The target was NADH-quinone oxidoreductase subunit C from Actinomycetota.

Target sequence: MIAALEPVAERFPEVVWEDSHGQRVARVPNAQWYDFAAAVKEAGFELLSDITAVDWYRSRAERFEVVANLTSISIPARLRIITTAGGENPTVASLVPLWPGANFPEREVYDMFGISFDGHPDMTRILMPDDWEGHPLRKDFGVGSVPVQFKSSPKAV

Starting minibinder sequence: MSYYEELAYWVLKQRMKFYGLKYKELEKYDLTIEEGKEEGQSVYYVTLEDSYGNILIEKNLYFD

The predicted pose of the binder on its target:
């Protein structure tokens, strides 16, 4: 356990801590996501590099995991925090109030997975056309029904 | 290029646009896209670095 995180761990006894591929991981109940993230920032994790998601369709009771990758320069350390979201309207609290850099990654996750971020200042689609239906990284996305064409395909190898 | 690899590049392009980086100048950066697996889930590890080694974009894109 990173020493700076010991008070946070004590404050949030429902959080499950593990190490994965040389990186510290905290698995956080959905209801505690915002408050836990706030405590981690206060403990010295001043940077958020990304928010992404994983679709566990039919593999787990909660369909989605939402992952935030955090960094402390001063400790130094990296921390991955993970929560779950499910149901017809999967939702997690927005981290934009804590890290403004969460703005674009949260919108990306909404576009790709249909996971809403409660309290996000501008929860609109940014990657897909406005008339696009569905979320292309969901495992049940109907590829044969609505072919996806990316107008800005890269020319790199 | 696979559907998911195309999606990874499209996400990169939009992220670059949001940060004010020009995709047409992509060769000025060190782009890494590595495919891996985490707990049976496929993932692209996308990293864009400048010439000084600063990480400008870091994205894990879980799929499949």

The structures and binding effects described here were all model predictions, and experiments might show something different.

## Variant 1: R15K

With R15K, the binder was predicted to bind the target less readily. In the starting design, Arg15 reached from the binder's helix to form salt bridges with target Asp50 and Glu108 while resting against Phe104. The lysine variant could not be placed reliably on the target, so its contacts were unknown. Lysine kept the positive charge, which suggested that the site also favored arginine's longer reach and broad guanidinium group, well suited to spanning neighboring carboxylates. The starting design remained the incumbent, the best design so far.

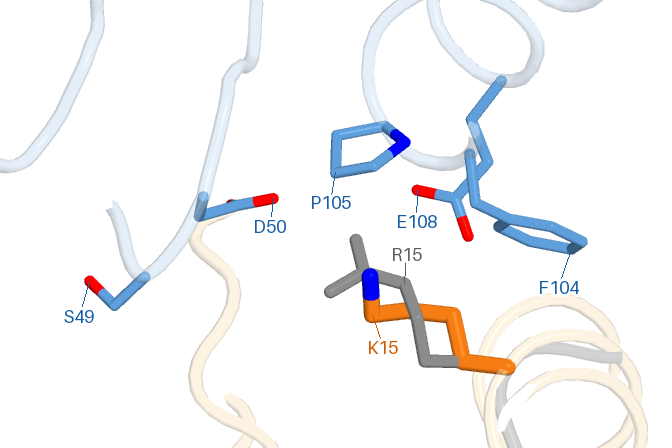
R15K, laid onto the earlier design's pose, is shown with the old side chain in gray, the new one in orange, and target residues including Asp50, Phe104 and Glu108 in blue. Dashes in these pictures mark polar contacts in a single prediction; the discussion ignores those that don't recur across predictions.

## Variant 2: E58Q

As for E58Q, the binder ended up with weaker predicted binding. Glu58, on the binder's third strand, had formed a salt bridge with Arg78 on a target strand. Glutamine offered nearly the same shape without the negative charge. No dependable bound structure emerged, but loss of that ion pair was the simplest explanation, and Glu58 stayed.

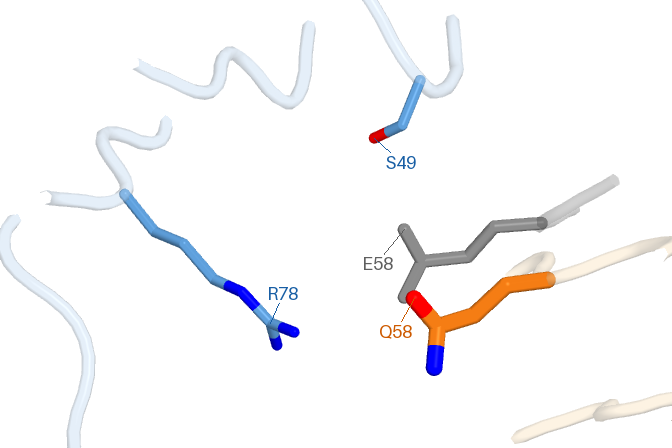
E58Q is shown beside target Ser49 and Arg78.

## Variant 3: R15S

Introduced into this binder, R15S was a predicted setback for binding. The variant's placement was uncertain, but a short, neutral serine could hardly have replaced the salt bridges from binder Arg15 to target Asp50 and Glu108. Together with the lysine result, this suggested that both charge and side-chain geometry mattered here. The incumbent was unchanged.

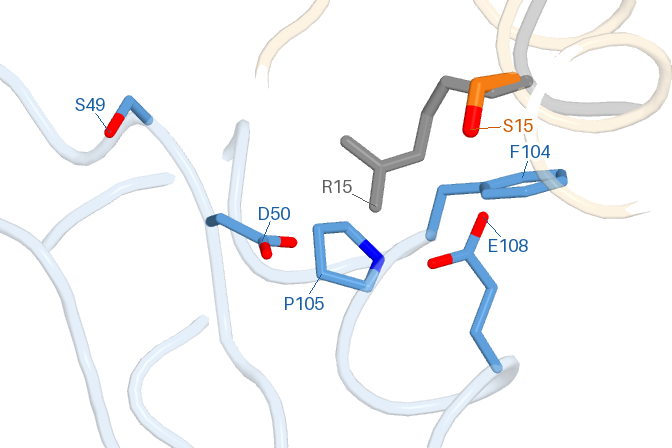
R15S is overlaid on the earlier design's pose near target Asp50, Phe104 and Glu108.

## Variant 4: F63Y

After F63Y, the binder showed a predicted gain in affinity over the incumbent. Phe63, on the binder's third strand, had only grazed target Leu137, and tyrosine lightly brushed both Leu137 and Lys139. Elsewhere, binder Trp10 gained a hydrogen bond to the backbone of target Leu127, along with packing and a backbone hydrogen bond to Ser152. Binder Gln41 lost its hydrogen bond to the backbone of target Asp55.

The added hydroxyl may have suited an interface edge near a lysine, but such faint local contacts did not clearly explain the gain. F63Y was carried forward.

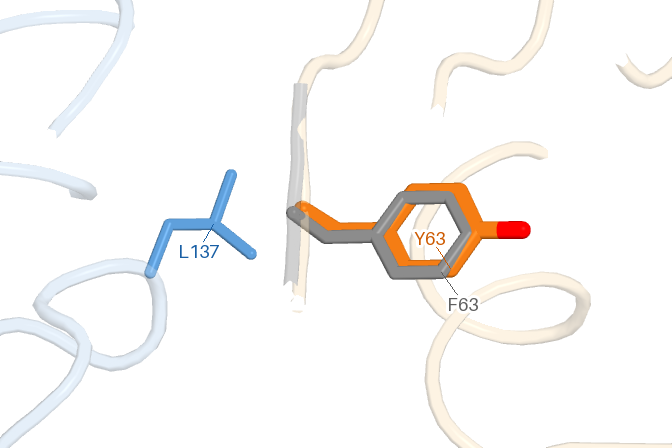
F63Y is shown next to target Leu137.

## Variant 5: F18I

When F18I was modelled, it came out about level with the incumbent. Phe18, on the binder's helix, had lain against target Phe104, and isoleucine touched both Phe104 and Ile126. Binder Arg15 gained packing against target Glu108, while binder Trp10 and Gln14 stopped packing against target Ser152 and Phe104, respectively. This nonpolar patch seemed to accept either an aromatic or a branched aliphatic side chain. With no advantage to the substitution, Phe18 stayed.

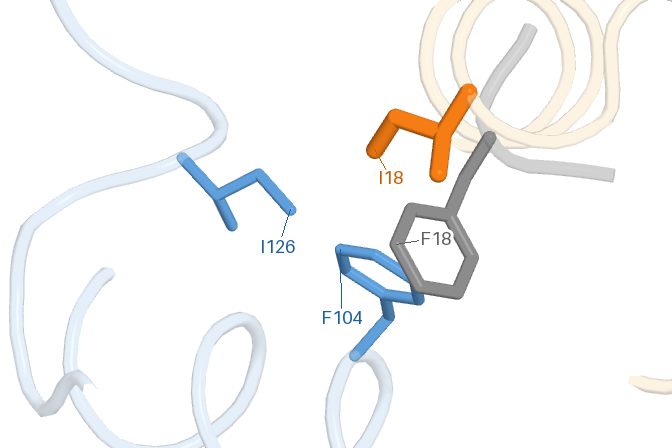
F18I is shown with target Phe104 and Ile126.

## Variant 6: W10L

Carrying W10L, the binder was predicted to bind the target more readily. Trp10, on the binder's helix, had contacted target Leu127, Phe150 and Ser152, with hydrogen bonds to Ser152 and the Leu127 backbone. Leucine kept only the packing against Leu127 and Phe150. Binder Tyr9, Lys13 and Gln14 also lost their respective contacts with target Pro154, Ser152 and Phe104, while binder Arg15 settled against target Glu108.

A longer list of contacts was therefore no guarantee of a better design. The smaller leucine may have let the helix sit more comfortably while still covering nonpolar surface. W10L joined F63Y in the incumbent.

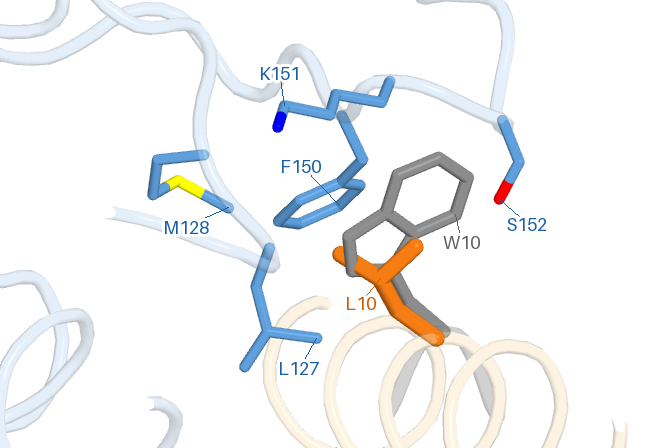
W10L is shown among target Leu127, Met128, Phe150 and Ser152.

## Variant 7: E6Q

As for E6Q, the modelled binder ended up binding about as well as before. Glu6, early in the binder's helix, had leaned on target Phe150, whereas glutamine only skimmed it. The glutamate had no salt bridge to lose, which probably explained why removing a charge cost less here than at binder position 58. The substitution was not adopted in this round.

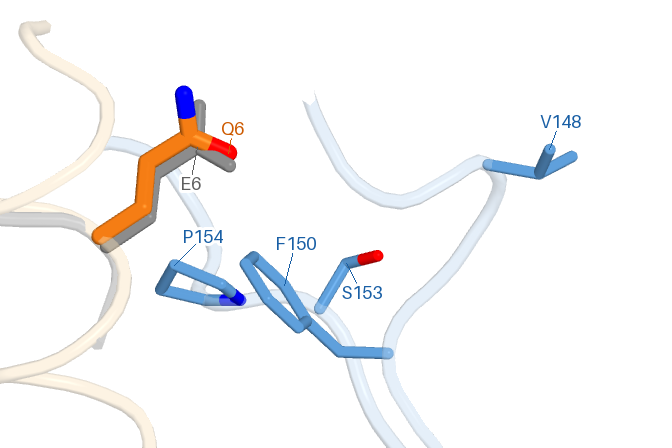
E6Q is shown near target Val148, Phe150 and Pro154.

## Variant 8: V11R

Introduced into the incumbent, V11R was a large setback for predicted binding. Val11, on the binder's helix, had nestled against target Leu127, and the arginine variant had no reliable bound arrangement. A long, charged side chain probably crowded a spot suited to a small hydrophobic one, and burying its charge would have been costly. Nearby target Glu108 apparently offered too little compensation. Val11 was retained.

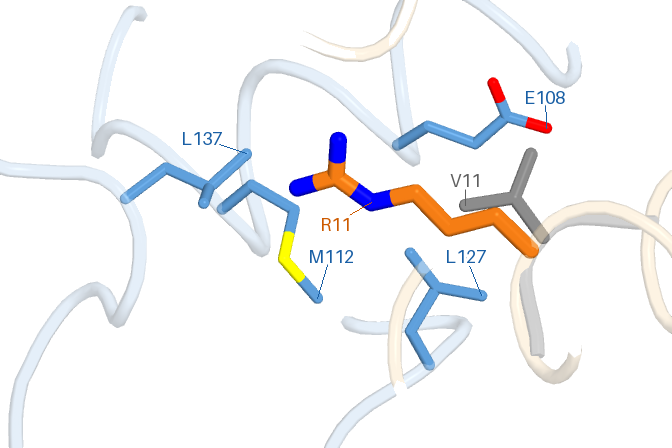
V11R is laid onto the earlier design's pose among target Glu108, Met112, Leu127 and Leu137.

## Variant 9: L10I+R15F

After L10I+R15F, the binder showed a large loss in computed affinity relative to the incumbent. On the binder's helix, Leu10 had touched target Leu127 and Phe150, while Arg15 had paired with target Asp50 and Glu108 and rested on Pro105. The variant could not be positioned with confidence. Phenylalanine had no charge to offer the acidic pair, making R15F a natural suspect, but β-branched isoleucine might also have disturbed the helix or its fit. Their effects could not be separated, and neither was kept.

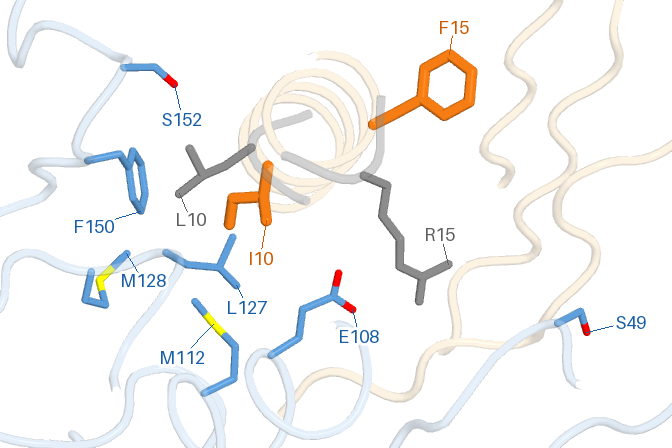
L10I+R15F is overlaid on the earlier design's pose near target Glu108, Met112, Leu127 and Phe150.

## Variant 10: K13R+E58D

When K13R+E58D was modelled, it came out far behind the incumbent. Lys13 on the binder's helix had made no lasting target contact, whereas binder Glu58 had touched target Ser49 and paired with Arg78. The new contacts could not be established. Aspartate preserved the charge but was shorter by a methylene group and may have fallen short of Arg78, although a cost from K13R could not be excluded. Both substitutions were dropped.

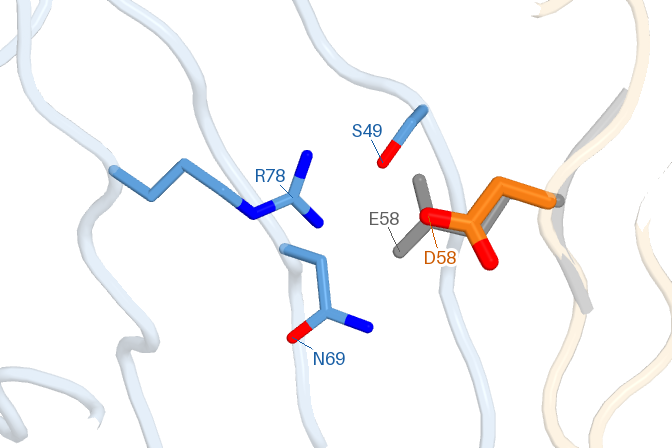
E58D is laid onto the earlier design's pose beside target Ser49, Asn69 and Arg78.

## Variant 11: L10Y+N60K

With L10Y+N60K, the binder was predicted to bind the target far less readily. Binder Leu10 had packed against target Leu127 and Phe150, and Asn60, on the binder's third strand, had made backbone hydrogen bonds to target Asp50 and Thr52. No trustworthy complex emerged for the variant. Tyrosine restored bulk where leucine had outperformed tryptophan, and lysine may have brought a positive charge too near target Arg80. Either could have contributed, and the incumbent stood.

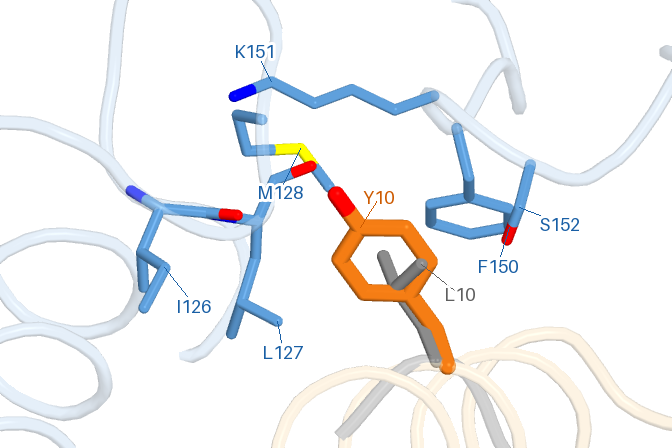
L10Y is overlaid on the earlier design's pose among target Leu127, Met128, Phe150 and Ser152.

## Variant 12: E6Q+Q14N

As for E6Q+Q14N, the binder ended up with stronger predicted binding. On the binder's helix, position 6 traded packing against target Phe150 for a glancing contact with Pro154. Binder Asn14 kept the contact that glutamine had made with target Leu127 and added a hydrogen bond to Ser152.

Because E6Q alone had been neutral in the same incumbent, the gain pointed to Q14N, by itself or in concert with Gln6. The shorter amide may have fitted this surface better. Both substitutions were carried forward.

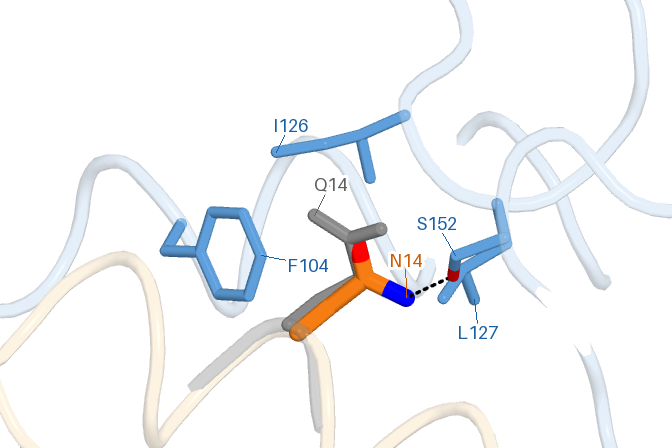
Q14N is shown with target Phe104, Ile126, Leu127 and Ser152.

## Variant 13: E38M

Introduced into this binder, E38M was a setback for computed binding. Glu38, on the binder's first strand, had rested against target His21 and formed a salt bridge with Arg80. Methionine preserved the His21 contact but lost the ion pair, suggesting that packing alone could not replace charge complementarity here. Glu38 stayed.

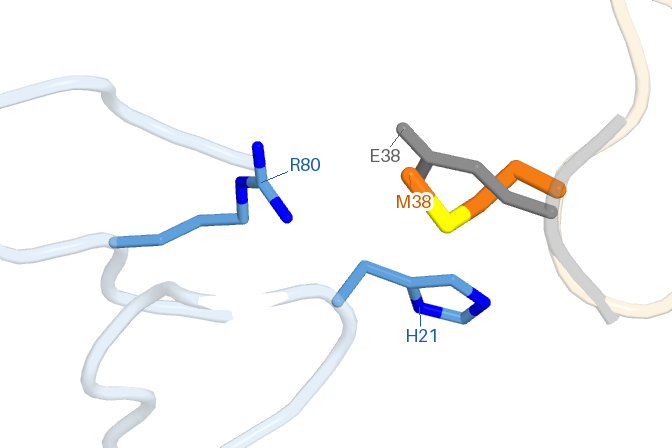
E38M is shown beside target His21 and Arg80.

## Variant 14: Y3F

After Y3F, the binder showed a gain in predicted affinity over the incumbent. Tyr3, near the start of the binder's helix, had made only marginal contact with target Pro136. Phenylalanine packed against Pro136, Val146 and Phe150, all on target loops. Removing the hydroxyl probably let the ring enter this nonpolar cluster without the cost of burying a polar group. Y3F became part of the incumbent.

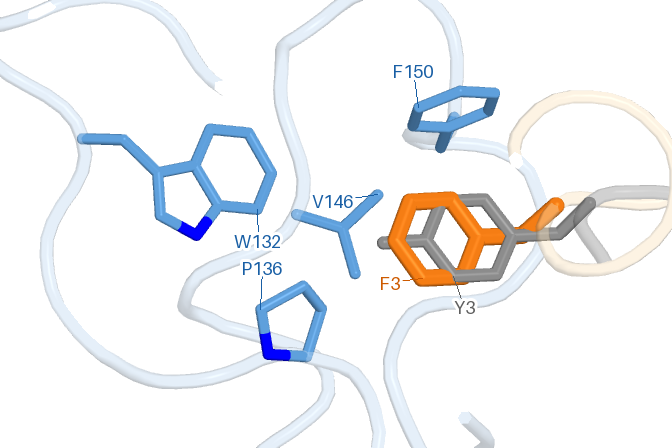
Y3F is shown among target Trp132, Pro136, Val146 and Phe150.

## Variant 15: L10K+N60E

When L10K+N60E was modelled, it came out roughly level with the incumbent. Binder Lys10 lay against target Leu127, as leucine had, and added a hydrogen bond to its backbone. Binder Glu60 kept the backbone hydrogen bonds to target Asp50 and Thr52, adding a hydrogen bond to Asn69 and a salt bridge with Arg80. Binder Phe3 and Val11 gained contacts with target Met128 and Glu108, respectively, and binder Asn14 shifted from target Leu127 to Phe104.

However, binder Glu38 lost its own salt bridge to target Arg80, so that arginine may simply have changed partners. The two substitutions could also have offset each other, and neither was adopted.

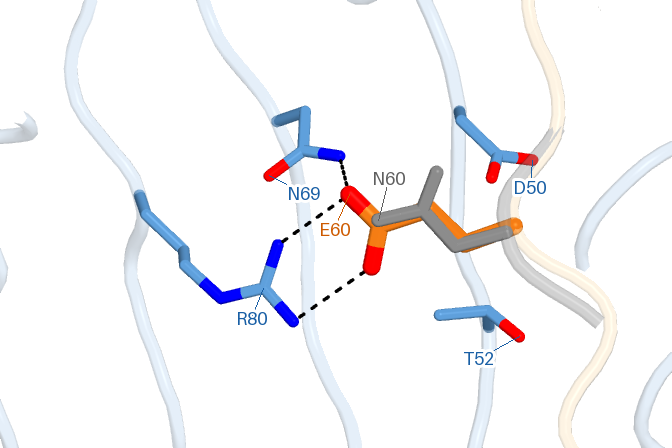
N60E is shown with target Asp50, Thr52, Asn69 and Arg80.

## Variant 16: F3I+L10F

Carrying F3I+L10F, the binder was predicted to bind the target much less readily. Binder Phe3 had engaged target Pro136, Val146 and Phe150, but isoleucine found no stable contact. Binder Phe10 touched target Leu127 just as leucine had, while binder Gln6 lost the contact with target Phe150 that it had in the incumbent. Vacating the loop cluster seemed the likelier cause, though the extra bulk at position 10 may have contributed. The incumbent was retained.

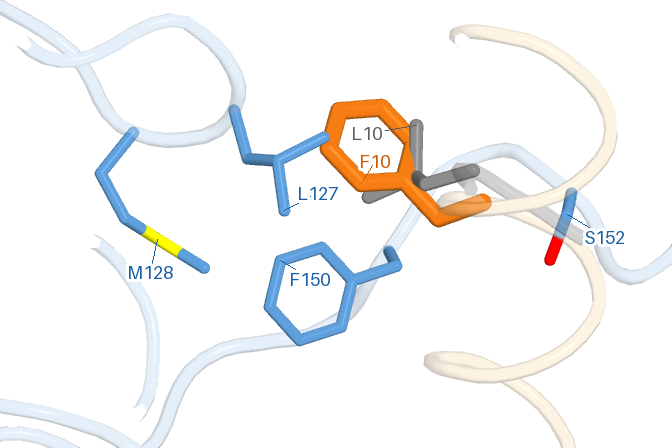
L10F is shown near target Leu127, Met128, Phe150 and Ser152.

## Variant 17: E58N

As for E58N, the binder ended up with far weaker predicted binding. Binder Glu58 had packed against and hydrogen-bonded to target Ser49 while pairing with Arg78. Asparagine, both shorter and neutral, held no consistent contact. Binder Glu38 also lost its salt bridge to target Arg80, and binder Asn60 its backbone hydrogen bond to target Asp50.

Binder Lys13 gained a hydrogen bond to the backbone of target Ser153, and binder Glu39 escaped the like charge of target Glu65, but these changes did not compensate. Glu58 appeared to help hold the binder's strands against the target, and it was kept.

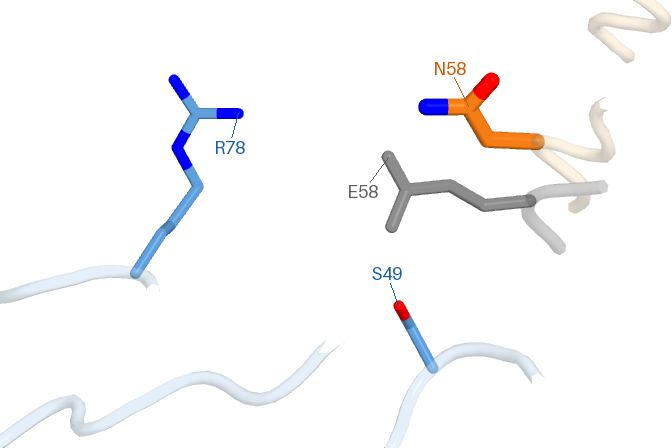
E58N is shown beside target Ser49 and Arg78.

## The final design

The best design overall was variant 14, which carried Y3F+E6Q+W10L+Q14N+F63Y. It was predicted to bind far better than the starting design, and its interface was modelled with confidence.

Final sequence: MSFYEQLAYLVLKNRMKFYGLKYKELEKYDLTIEEGKEEGQSVYYVTLEDSYGNILIEKNLYYD

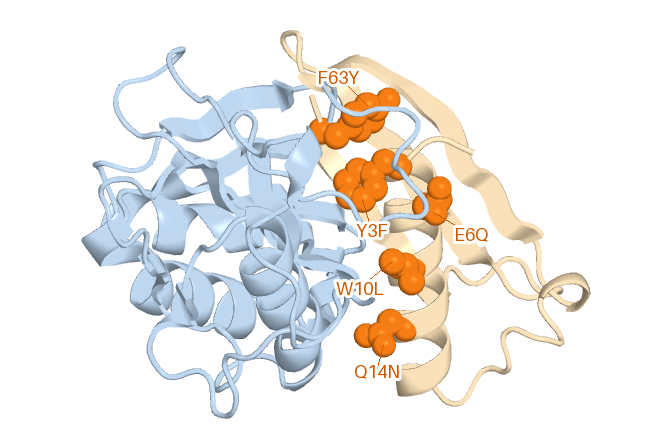
The whole final complex is shown with the target in pale blue, the binder in pale orange, and the side chains that differ from the start as orange spheres.

## What the predictions favored

The predictions favored matching two oppositely charged regions of the target. Its acidic Asp50 and Glu108 called for arginine at binder position 15, accompanied by Lys59, which was never varied. Its basic Arg78 and Arg80 called for glutamates at binder positions 58 and 38. Nearby, binder Asn60 supplied backbone hydrogen bonds to a target strand, and the untested binder residues Gln41 and Tyr62 added packing and polar contacts.

Along the binder's helix, the target's nonpolar surface favored hydrophobic side chains of suitable size: phenylalanine at position 3 for target Pro136, Val146 and Phe150, leucine at 10 and valine at 11 for target Leu127, and phenylalanine or isoleucine at 18 for target Phe104. Binder Asn14, tested alongside Gln6, and Tyr63 were also preferred, though for less certain reasons, since the final model lacked the hydrogen bond from Asn14 to target Ser152 and showed no firm contact for Tyr63.

The predictions argued against replacing binder Arg15, neutralizing Glu38 or Glu58, and putting a long, charged residue at position 11. Shortening Glu58 to aspartate, removing the ring at position 3, and placing phenylalanine or tyrosine at 10 or lysine at 60 also looked risky, although each was seen only alongside another substitution.